An arginine on one of the target's strands lay in the thick of the binding site, with tryptophan, phenylalanine and asparagine side chains from the binder gathered around it. The target was a DUF2948 domain-containing protein from a Rhodospirillaceae bacterium, and the binder was a 112-residue nanobody. Every structure and outcome described here was predicted by computer, and none was measured.

Target sequence: MNAESSHRSLSLRAGDEEDFSVISALLQDAEAKLKDMTFLRDEDQFIVLVSRFVRENNIENVSQAGTINRVRTGLCFDGVKSVRTRDIIREKRNILLRFLSVSYVQGEVALIFRGGGAIKLKGDNMVCWFRDLDAKPDVGESGV

Starting nanobody: EVQLVESGGGLVQAGGSLRLSCVASGITLSSNINAWYRQPPGNERDWVATIVRTAAAYADSVKGRFTVSRDNAKNTLYLQMNSLEPEDTATYYCWDFNRNIWGQGTLVTVSS

Predicted complex (target, then binder):
């Protein structure tokens, strides 16, 4: 990849502690709003839209102004049976939450935000699908 | 069973307008992340627009000309395309993030 290439999308699956540590690093200081998070209870899915920094390729991801580029990324957590919040004001749905880290233990994923708020996901065999949304997709994917 | 079906493509003169539709079955679009992508002839598939519950984002090449929207009552995703240019010629695909599924595509041809 040369320095003038357009950003290629990431598409990742996280299912264990090591995988989630990579997700956590990619989400450092990512921004999300509560209105962009949804628990689809009938599907055992929790979905988050974030705006993240593109940290995985430093030179190619710096804008003309010298800032690190951002990309919209969807997170889909499968296997989620319950979602609980801590220290989050749920009526302020437009306030930006900034990711500090994502922790994983068997049966629990915690989304931890700067300022102390957290969202805890509990379930069985949880997997996170992480997909960049506003860059070129893998050309091998086609519908139906 | 989850299915996405695009329609509304066709031949249009430069400067014209088209509205594409993507009808979903087996899922509810109102709580999902959905997108439009396009594949120009002989080229890679490119992102066009994404809609999440309350917001939309657009590729720079279509910003101001295209509008993505969703009709919850019809479980349908739309792409309104105005001021079409020959460079917009492509097969347009609807995509659902949750299930990672694509529709069959609908061809848009913009003539000079």
């Amino acid at each position: 990849m040369n320095a003038e290439s357009s950003h290629r999308s990431l598409s990742l699956r996280a299912g264990d502690e090591e995988d989630f540590s990579v997700i956590s690093a990619l989400l450092q200081d990512a921004e999300a709003k509560l209105k962009d998070m949804t628990f689809l209870r009938d599907e055992d899915q929790f979905i988050v839209l974030v705006s993240r920094f593109v940290r995985e390729n430093n030179i190619e991801n710096v804008s003309q102004a010298g800032t690190i580029n951002r990309v919209r990324t969807g997170l889909c957590f499968d296997g989620v049976k319950s979602v609980r919040t801590r220290d989050i004001i749920r009526e302020k749905r437009n306030i930006l939450l900034r990711f500090l880290s994502v922790s994983y233990v068997q049966g629990e994923v915690a989304l931890i935000f700067r300022g102390g708020g957290a969202i805890k996901l509990k379930g069985d065999n949880m997997v996170c699908w992480f997909r960049d949304l506003d860059a070129k997709p893998d050309v091998g994917e086609s519908g139906v | 069973e989850v299915q996405l079906v695009e329609s509304g493509g066709g031949l249009v003169q430069a400067g014209g307008s088209l509205r594409l539709s993507c009808v979903a079955s087996g899922i509810t679009l109102s709580s999902n992340i959905n997108a439009w992508y396009r594949q120009p002839p002989g080229n890679e598939r490119d992102w066009v627009a994404t809609i999440v519950r309350t917001a939309a984002a657009y590729a720079d090449s279509v910003k101001g000309r295209f509008t993505v929207s969703r009709d919850n009552a019809k479980n349908t995703l739309y792409l309104q395309m105005n001021s079409l240019e020959p460079e917009d010629t492509a097969t347009y695909y609807c995509w659902d993030f949750n299930r990672n599924i694509w529709g069959q595509g609908t061809l848009v041809t913009v003539s000079s």

Numbering is sequential along each chain and follows no antibody scheme. The arginine was the target's R131, and in the starting model it touched W95, F97 and N100 of the binder's CDR3. Binder F97 also lay across the target's G74, L75, C76 and L133. Nearby, I33 of CDR1 and V52 of CDR2 met a hydrophobic patch around the target's L49, while the nanobody's framework ran along the target loop from L133 to P137. A script chose the substitutions, and each variant was built on the current lead and compared with it.

The first variant combined S31T in CDR1 with A56G in CDR2, and it was predicted to be deleterious. Binder S31 had only grazed the target's T38 and L40, and A56 had no consistent partner. With both changed, the model could not place the nanobody reliably. A bulkier, branched side chain at 31 or a looser backbone at 56 might have disturbed the loops, but the two effects could not be separated. The starting design remained the lead.

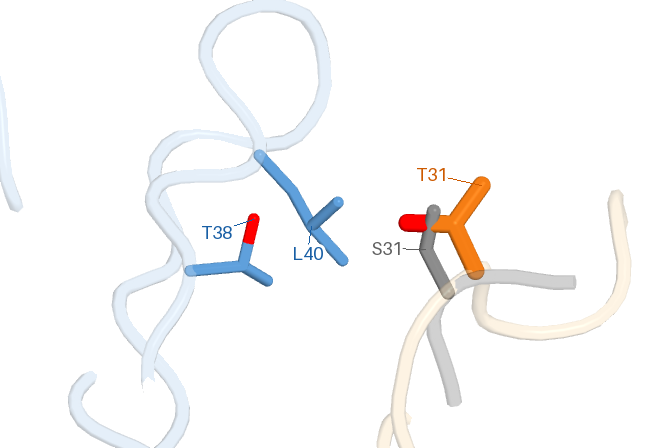
S31T near the target's T38 and L40, with the old side chain in gray, the new one in orange and target residues in blue. Here and below, any dashes link polar atoms that lie close in one sampled model; only those that persist from model to model count as bonds in the text.

N100S, in CDR3, made the nanobody less likely to bind, by the model, and was dropped. The asparagine had rested against the target's R131, whereas the serine variant had no dependable position on the target. Serine is polar too, but it is shorter and lacks the amide, so it may have been a poorer match for the arginine.

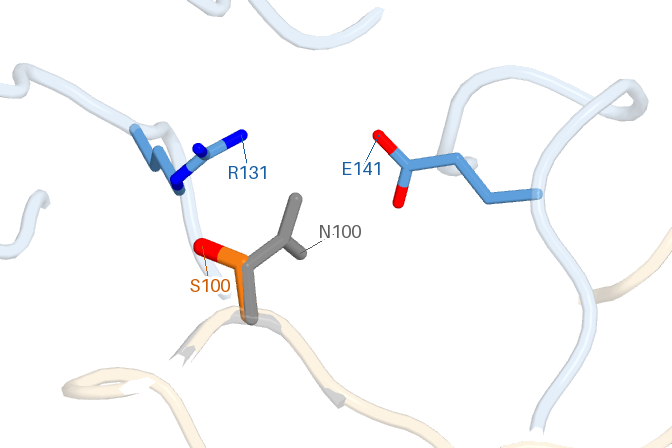
N100S near the target's R131 and E141, with the variant laid onto the earlier design's pose.

S30G, in CDR1, was predicted to be deleterious and was not kept. Binder S30 had made no lasting contact with the target, so the contacts did not explain why the glycine variant's placement became uncertain. Glycine lets a backbone adopt many more shapes, and one possibility is that it loosened the loop.

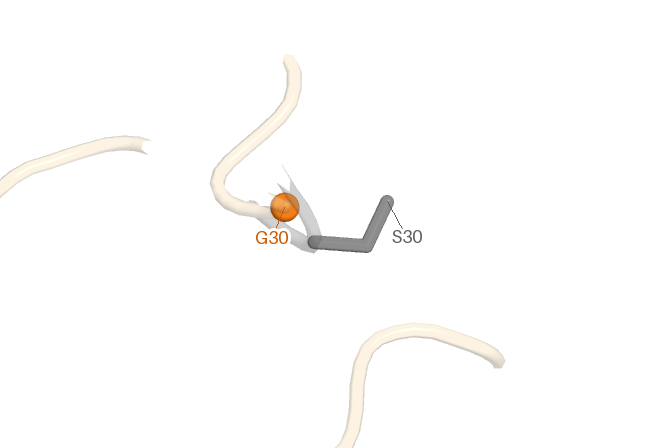
S30G in the binder's CDR1, with no target residue close enough to be drawn.

With N98K in CDR3, the nanobody was more likely to bind, by the model, and this variant became the current lead. The asparagine had leaned on the target's I47. The lysine instead formed a salt bridge with the target's D78, and its backbone made a hydrogen bond to R131. A long, positively charged side chain can reach an acidic partner that a short amide cannot, which may account for the gain.

The whole nanobody also shifted. Binder F97 picked up the target's W129 and binder R53 came against L40, while hydrogen bonds from binder W47 and R53 to the target's backbone were lost. The outcome therefore reflected a rearranged interface as well as a new charge pair.

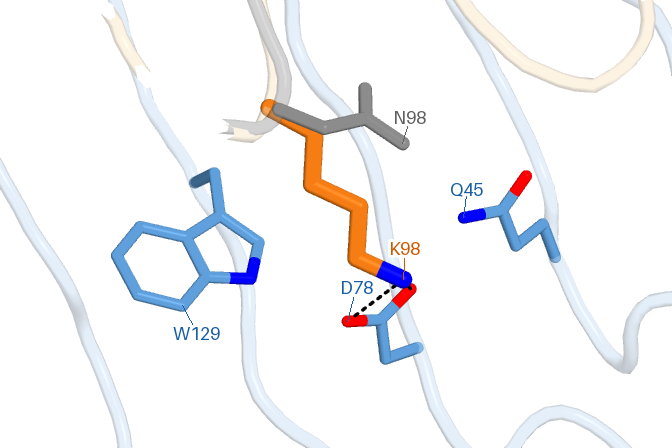
N98K with the target's Q45, D78 and W129, with the old binder laid onto the new pose.

S31N together with N100D was predicted to be deleterious, so the N98K design stayed in front. In that lead, binder S31 touched the target's E43, and N100 still lay against R131. The double variant did not settle convincingly on the target. It both enlarged a CDR1 side chain and put a negative charge in CDR3, and this comparison could not assign the loss to either change.

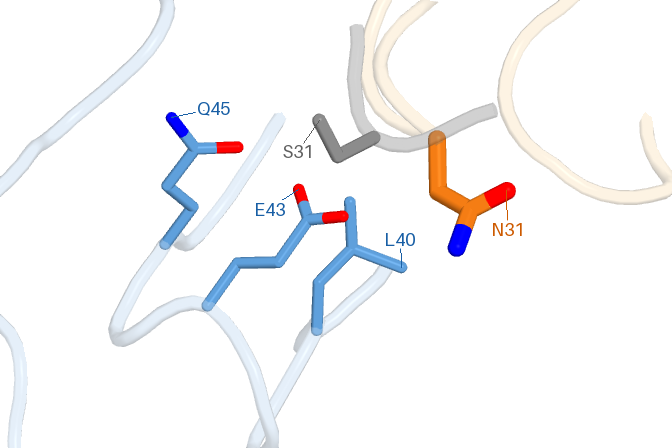
The S31N substitution near the target's L40, E43 and Q45.

F97L, in CDR3, left the nanobody far less likely to bind, by the model, and was rejected. The phenylalanine had spread over the target's G74, C76, W129, R131 and L133, with a backbone hydrogen bond to R131. The leucine variant could not be positioned with any certainty. Glycine has no side chain, so G74 leaves room on the strand for a broad, flat ring. Leucine is also hydrophobic, but its smaller, branched shape probably covered that surface less well.

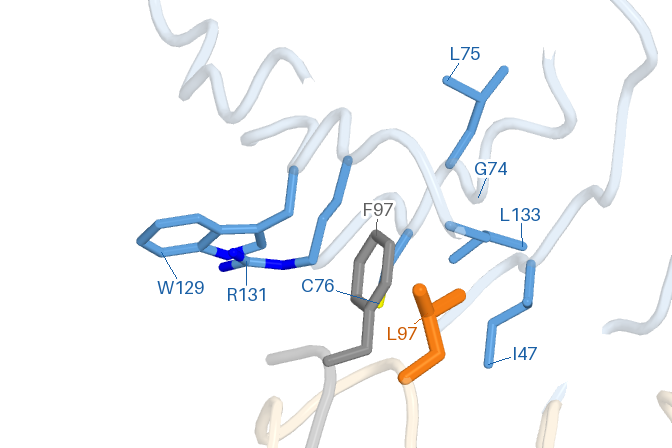
F97L among the target's I47, G74, L75, C76, W129, R131 and L133.

Pairing R53K in CDR2 with F97R was predicted to be strongly deleterious, and the lead was unchanged. Binder R53 had rested on the target's T38 and L40, and F97 on the surface around G74. No trustworthy arrangement emerged for the variant. An arginine at 97 would bring a positive charge to a largely nonpolar spot beside the target's own R131, which is a plausible cause, though the lysine at 53 may have contributed.

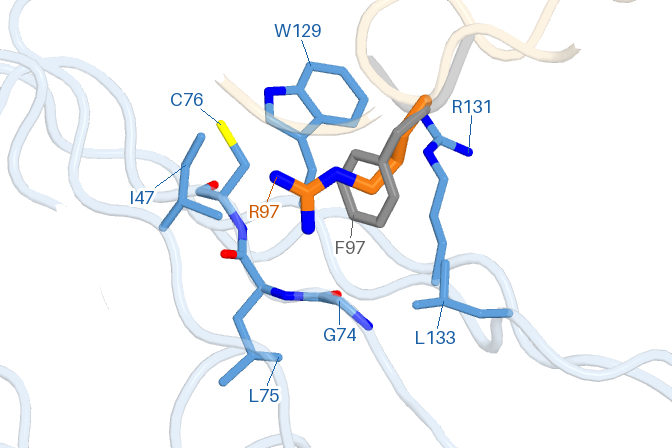
F97R near the target's G74, C76, R131 and neighboring residues, with the variant laid onto the earlier design's pose.

N100D on its own was predicted to be deleterious and was set aside. Swapping the asparagine that touched the target's R131 for an aspartate might seem to offer a salt bridge, but the model lost its confidence in where the nanobody sat. Since serine had also fared worse, the neutral amide may have suited this spot in both size and hydrogen bonding. The result also showed that N100D could cause a loss without S31N.

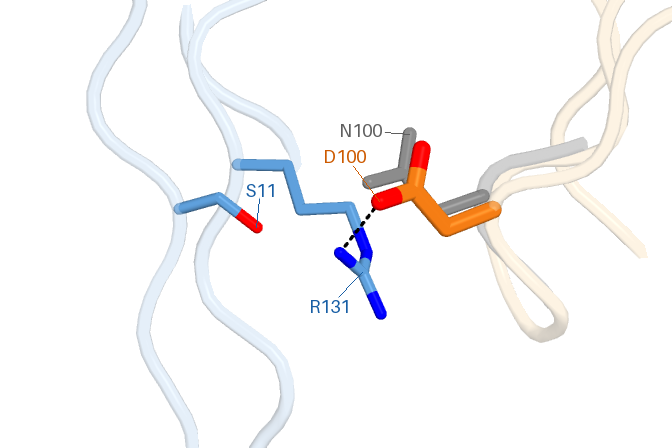
N100D near the target's S11 and R131.

A57L, in CDR2, was predicted to be neutral and was not carried forward. The alanine had no regular partner in the current lead, and the longer leucine reached the target's R72. That added contact made no evident difference, perhaps because a hydrophobic group gains little against a flexible, charged side chain at the edge of an interface.

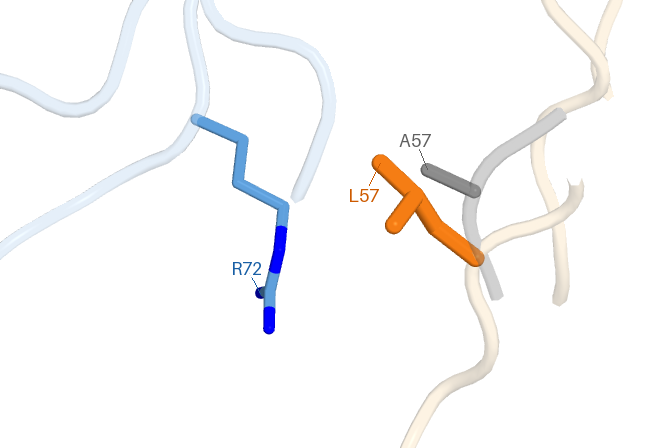
A57L beside the target's R72.

V52S, also in CDR2, was predicted to be beneficial, and it joined N98K in a new lead. The valine had pressed against the target's I47 and L49, while the serine only brushed L49. Giving up hydrophobic contact is usually costly, but here the nanobody moved again. Binder I33 traded the target's I47 for L133, and binder T50 gained a hydrogen bond to D134. Binder R53 left L40 and recovered its hydrogen bond to the backbone of K35, while Y37 lost one to the backbone of L133. The smaller side chain may have helped by making room for this new fit.

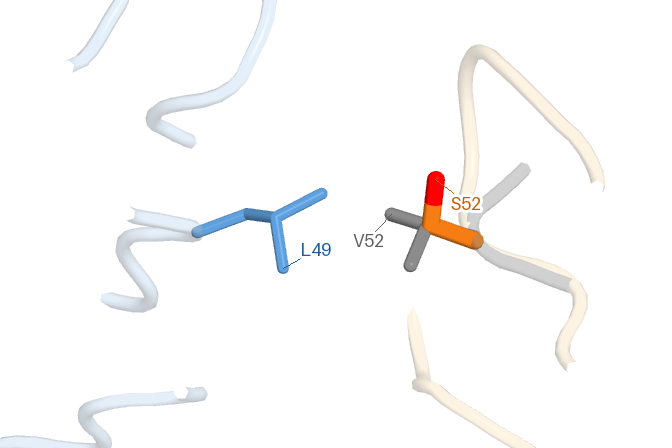
V52S beside the target's L49, with the old binder laid onto the new pose.

Applied to this lead, F97L was predicted to be highly deleterious and was discarded. After the shift, the binder's ring covered the target's G74, L75, C76 and R131 and kept its backbone hydrogen bond to R131. With leucine, the placement of the nanobody again became doubtful, suggesting that the new fit depended on the ring as the old one had.

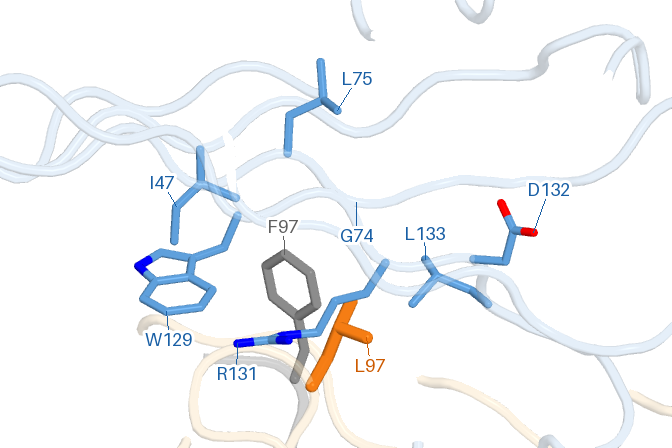
F97L near the target's G74, L75, R131 and surrounding residues, with the variant laid onto the earlier design's pose.

The combination of S31N and K98R was more likely to bind, by the model, and both substitutions passed into the current lead. Binder S31 had been in faint contact with the target's L40 and I47, and the asparagine settled against T38. Binder K98 had by then a salt bridge with the target's E43, a hydrogen bond to Q45 and contact with I47. Arginine kept the Q45 and I47 interactions and added L40, but gave up the salt bridge.

Arginine's broad, flat tip can lie over nonpolar side chains while still donating hydrogen bonds, which may suit this mixed surface. Neither substitution was tested alone, however, so the credit belonged to the pair.

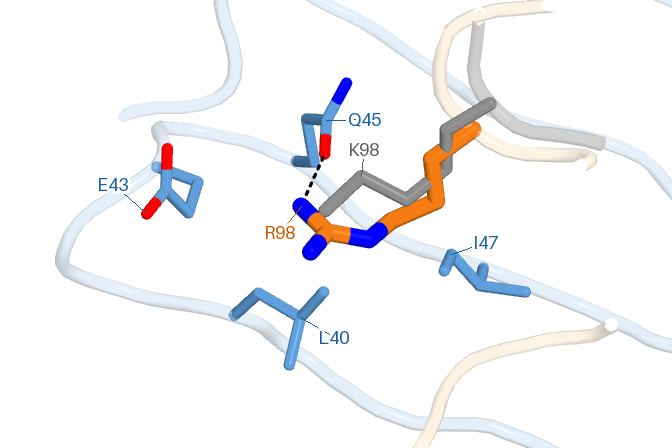
The K98R substitution with the target's L40, E43, Q45 and I47.

A55R in CDR2, combined with F97L, made binding much less likely, by the model, and neither was retained. Binder A55 had no stable contact to lose, whereas F97 still covered the target's G74 to C76 and R131. The model offered no firm placement for the variant. The earlier leucine results pointed to position 97, leaving the effect of A55R unknown.

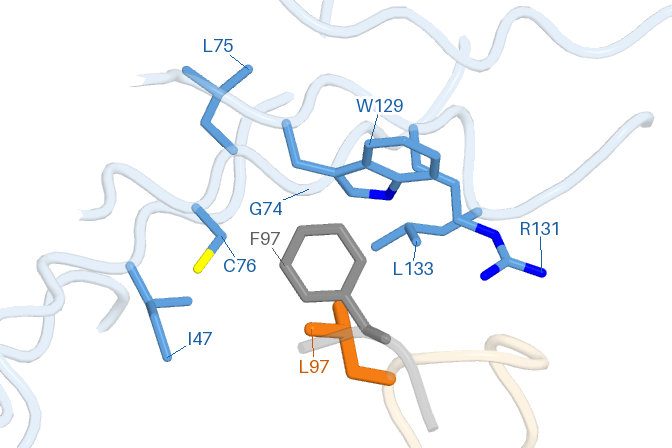
The F97L substitution near the target's I47, G74, L75, C76, W129, R131 and L133.

F97L alone on the same lead was predicted to be strongly deleterious, and the phenylalanine stayed. This time the nanobody could be placed, and the leucine touched the target's I47, G74, C76 and R131. It had lost the contact with L75 and the backbone hydrogen bond to R131. Elsewhere, binder I33 gained the target's L49, and binder Y37 and W47 gained hydrogen bonds to the backbone of L133, while W47 left A135 and T50 lost its bond to D134. Leucine could evidently occupy the site, but the rearranged contacts seemed a poor substitute for the ring's fit.

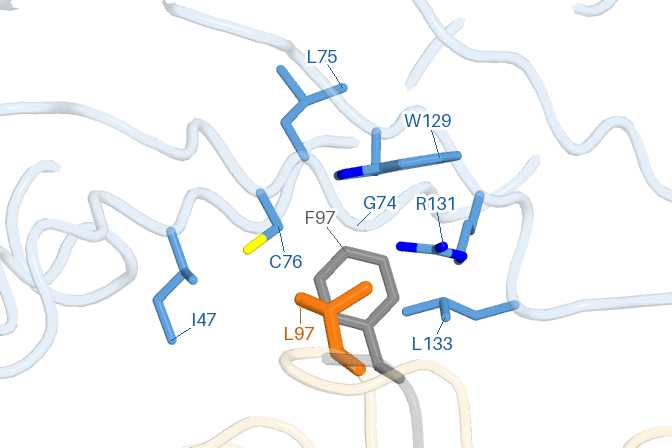
F97L with the target's G74, C76, R131 and the residues around them.

With A57T and F97Y together, the nanobody was far less likely to bind, by the model, and the lead held. Binder A57 had only skimmed the target's R72 and D134, and the threonine made hydrogen bonds to both. The tyrosine kept the phenylalanine's contacts with the target's G74, C76 and R131, added L133, and formed hydrogen bonds to the backbone of G74, L75, C76 and W129. Binder I33 also gained the target's L49.

These added contacts did not explain the loss, although the backbone hydrogen bond from position 97 to R131 had disappeared, as it did with leucine. Fitting a hydroxyl against the strands may have unseated the residue, but A57T could not be ruled out.

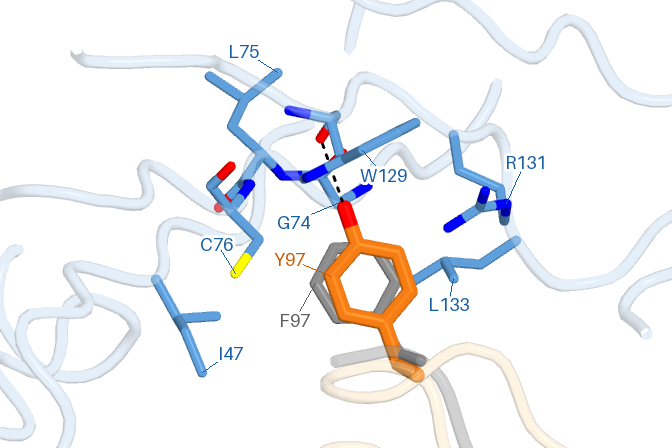
The F97Y substitution among the target's G74, L75, C76, W129, R131 and neighboring residues.

The best design overall carried S31N, V52S and N98R, the last reached by way of lysine. It was far more likely to bind than the starting nanobody, by the model, though its predicted interface was only moderately certain.

Final nanobody: EVQLVESGGGLVQAGGSLRLSCVASGITLSNNINAWYRQPPGNERDWVATISRTAAAYADSVKGRFTVSRDNAKNTLYLQMNSLEPEDTATYYCWDFRRNIWGQGTLVTVSS

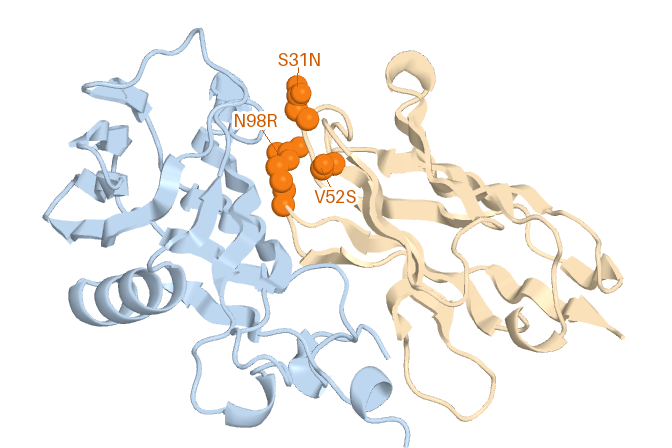
The whole final complex, with the target in pale blue, the binder in pale orange and side chains that differ from the start as orange spheres.

For this target, the predictions favor above all a phenylalanine at binder position 97, lying over the target's G74 to C76 with its backbone bonded to R131. They favor asparagine at 100 beside that arginine, and a long, positive side chain at 98, where arginine met the target's L40, Q45 and I47. At 52 they prefer a small serine to valine, and they support asparagine at 31 only in company with R98.

The rest of the modelled interface came from binder residues that were never varied alone. I33 and W95 met the target's L133, Y37 and W102 met P137, and W47 lay against D134 and A135. Binder E44 and D46 paired with the target's R8 and K136, while T50, R53 and T54 made hydrogen bonds to D134, K35 and D36, respectively.

The predictions argue against leucine at 97, serine or aspartate at 100, and glycine at 30. Arginine and tyrosine at 97 are also suspect, though each was tried only alongside another substitution. Extra contacts did not by themselves improve predicted binding, and every variant that replaced the phenylalanine fared far worse.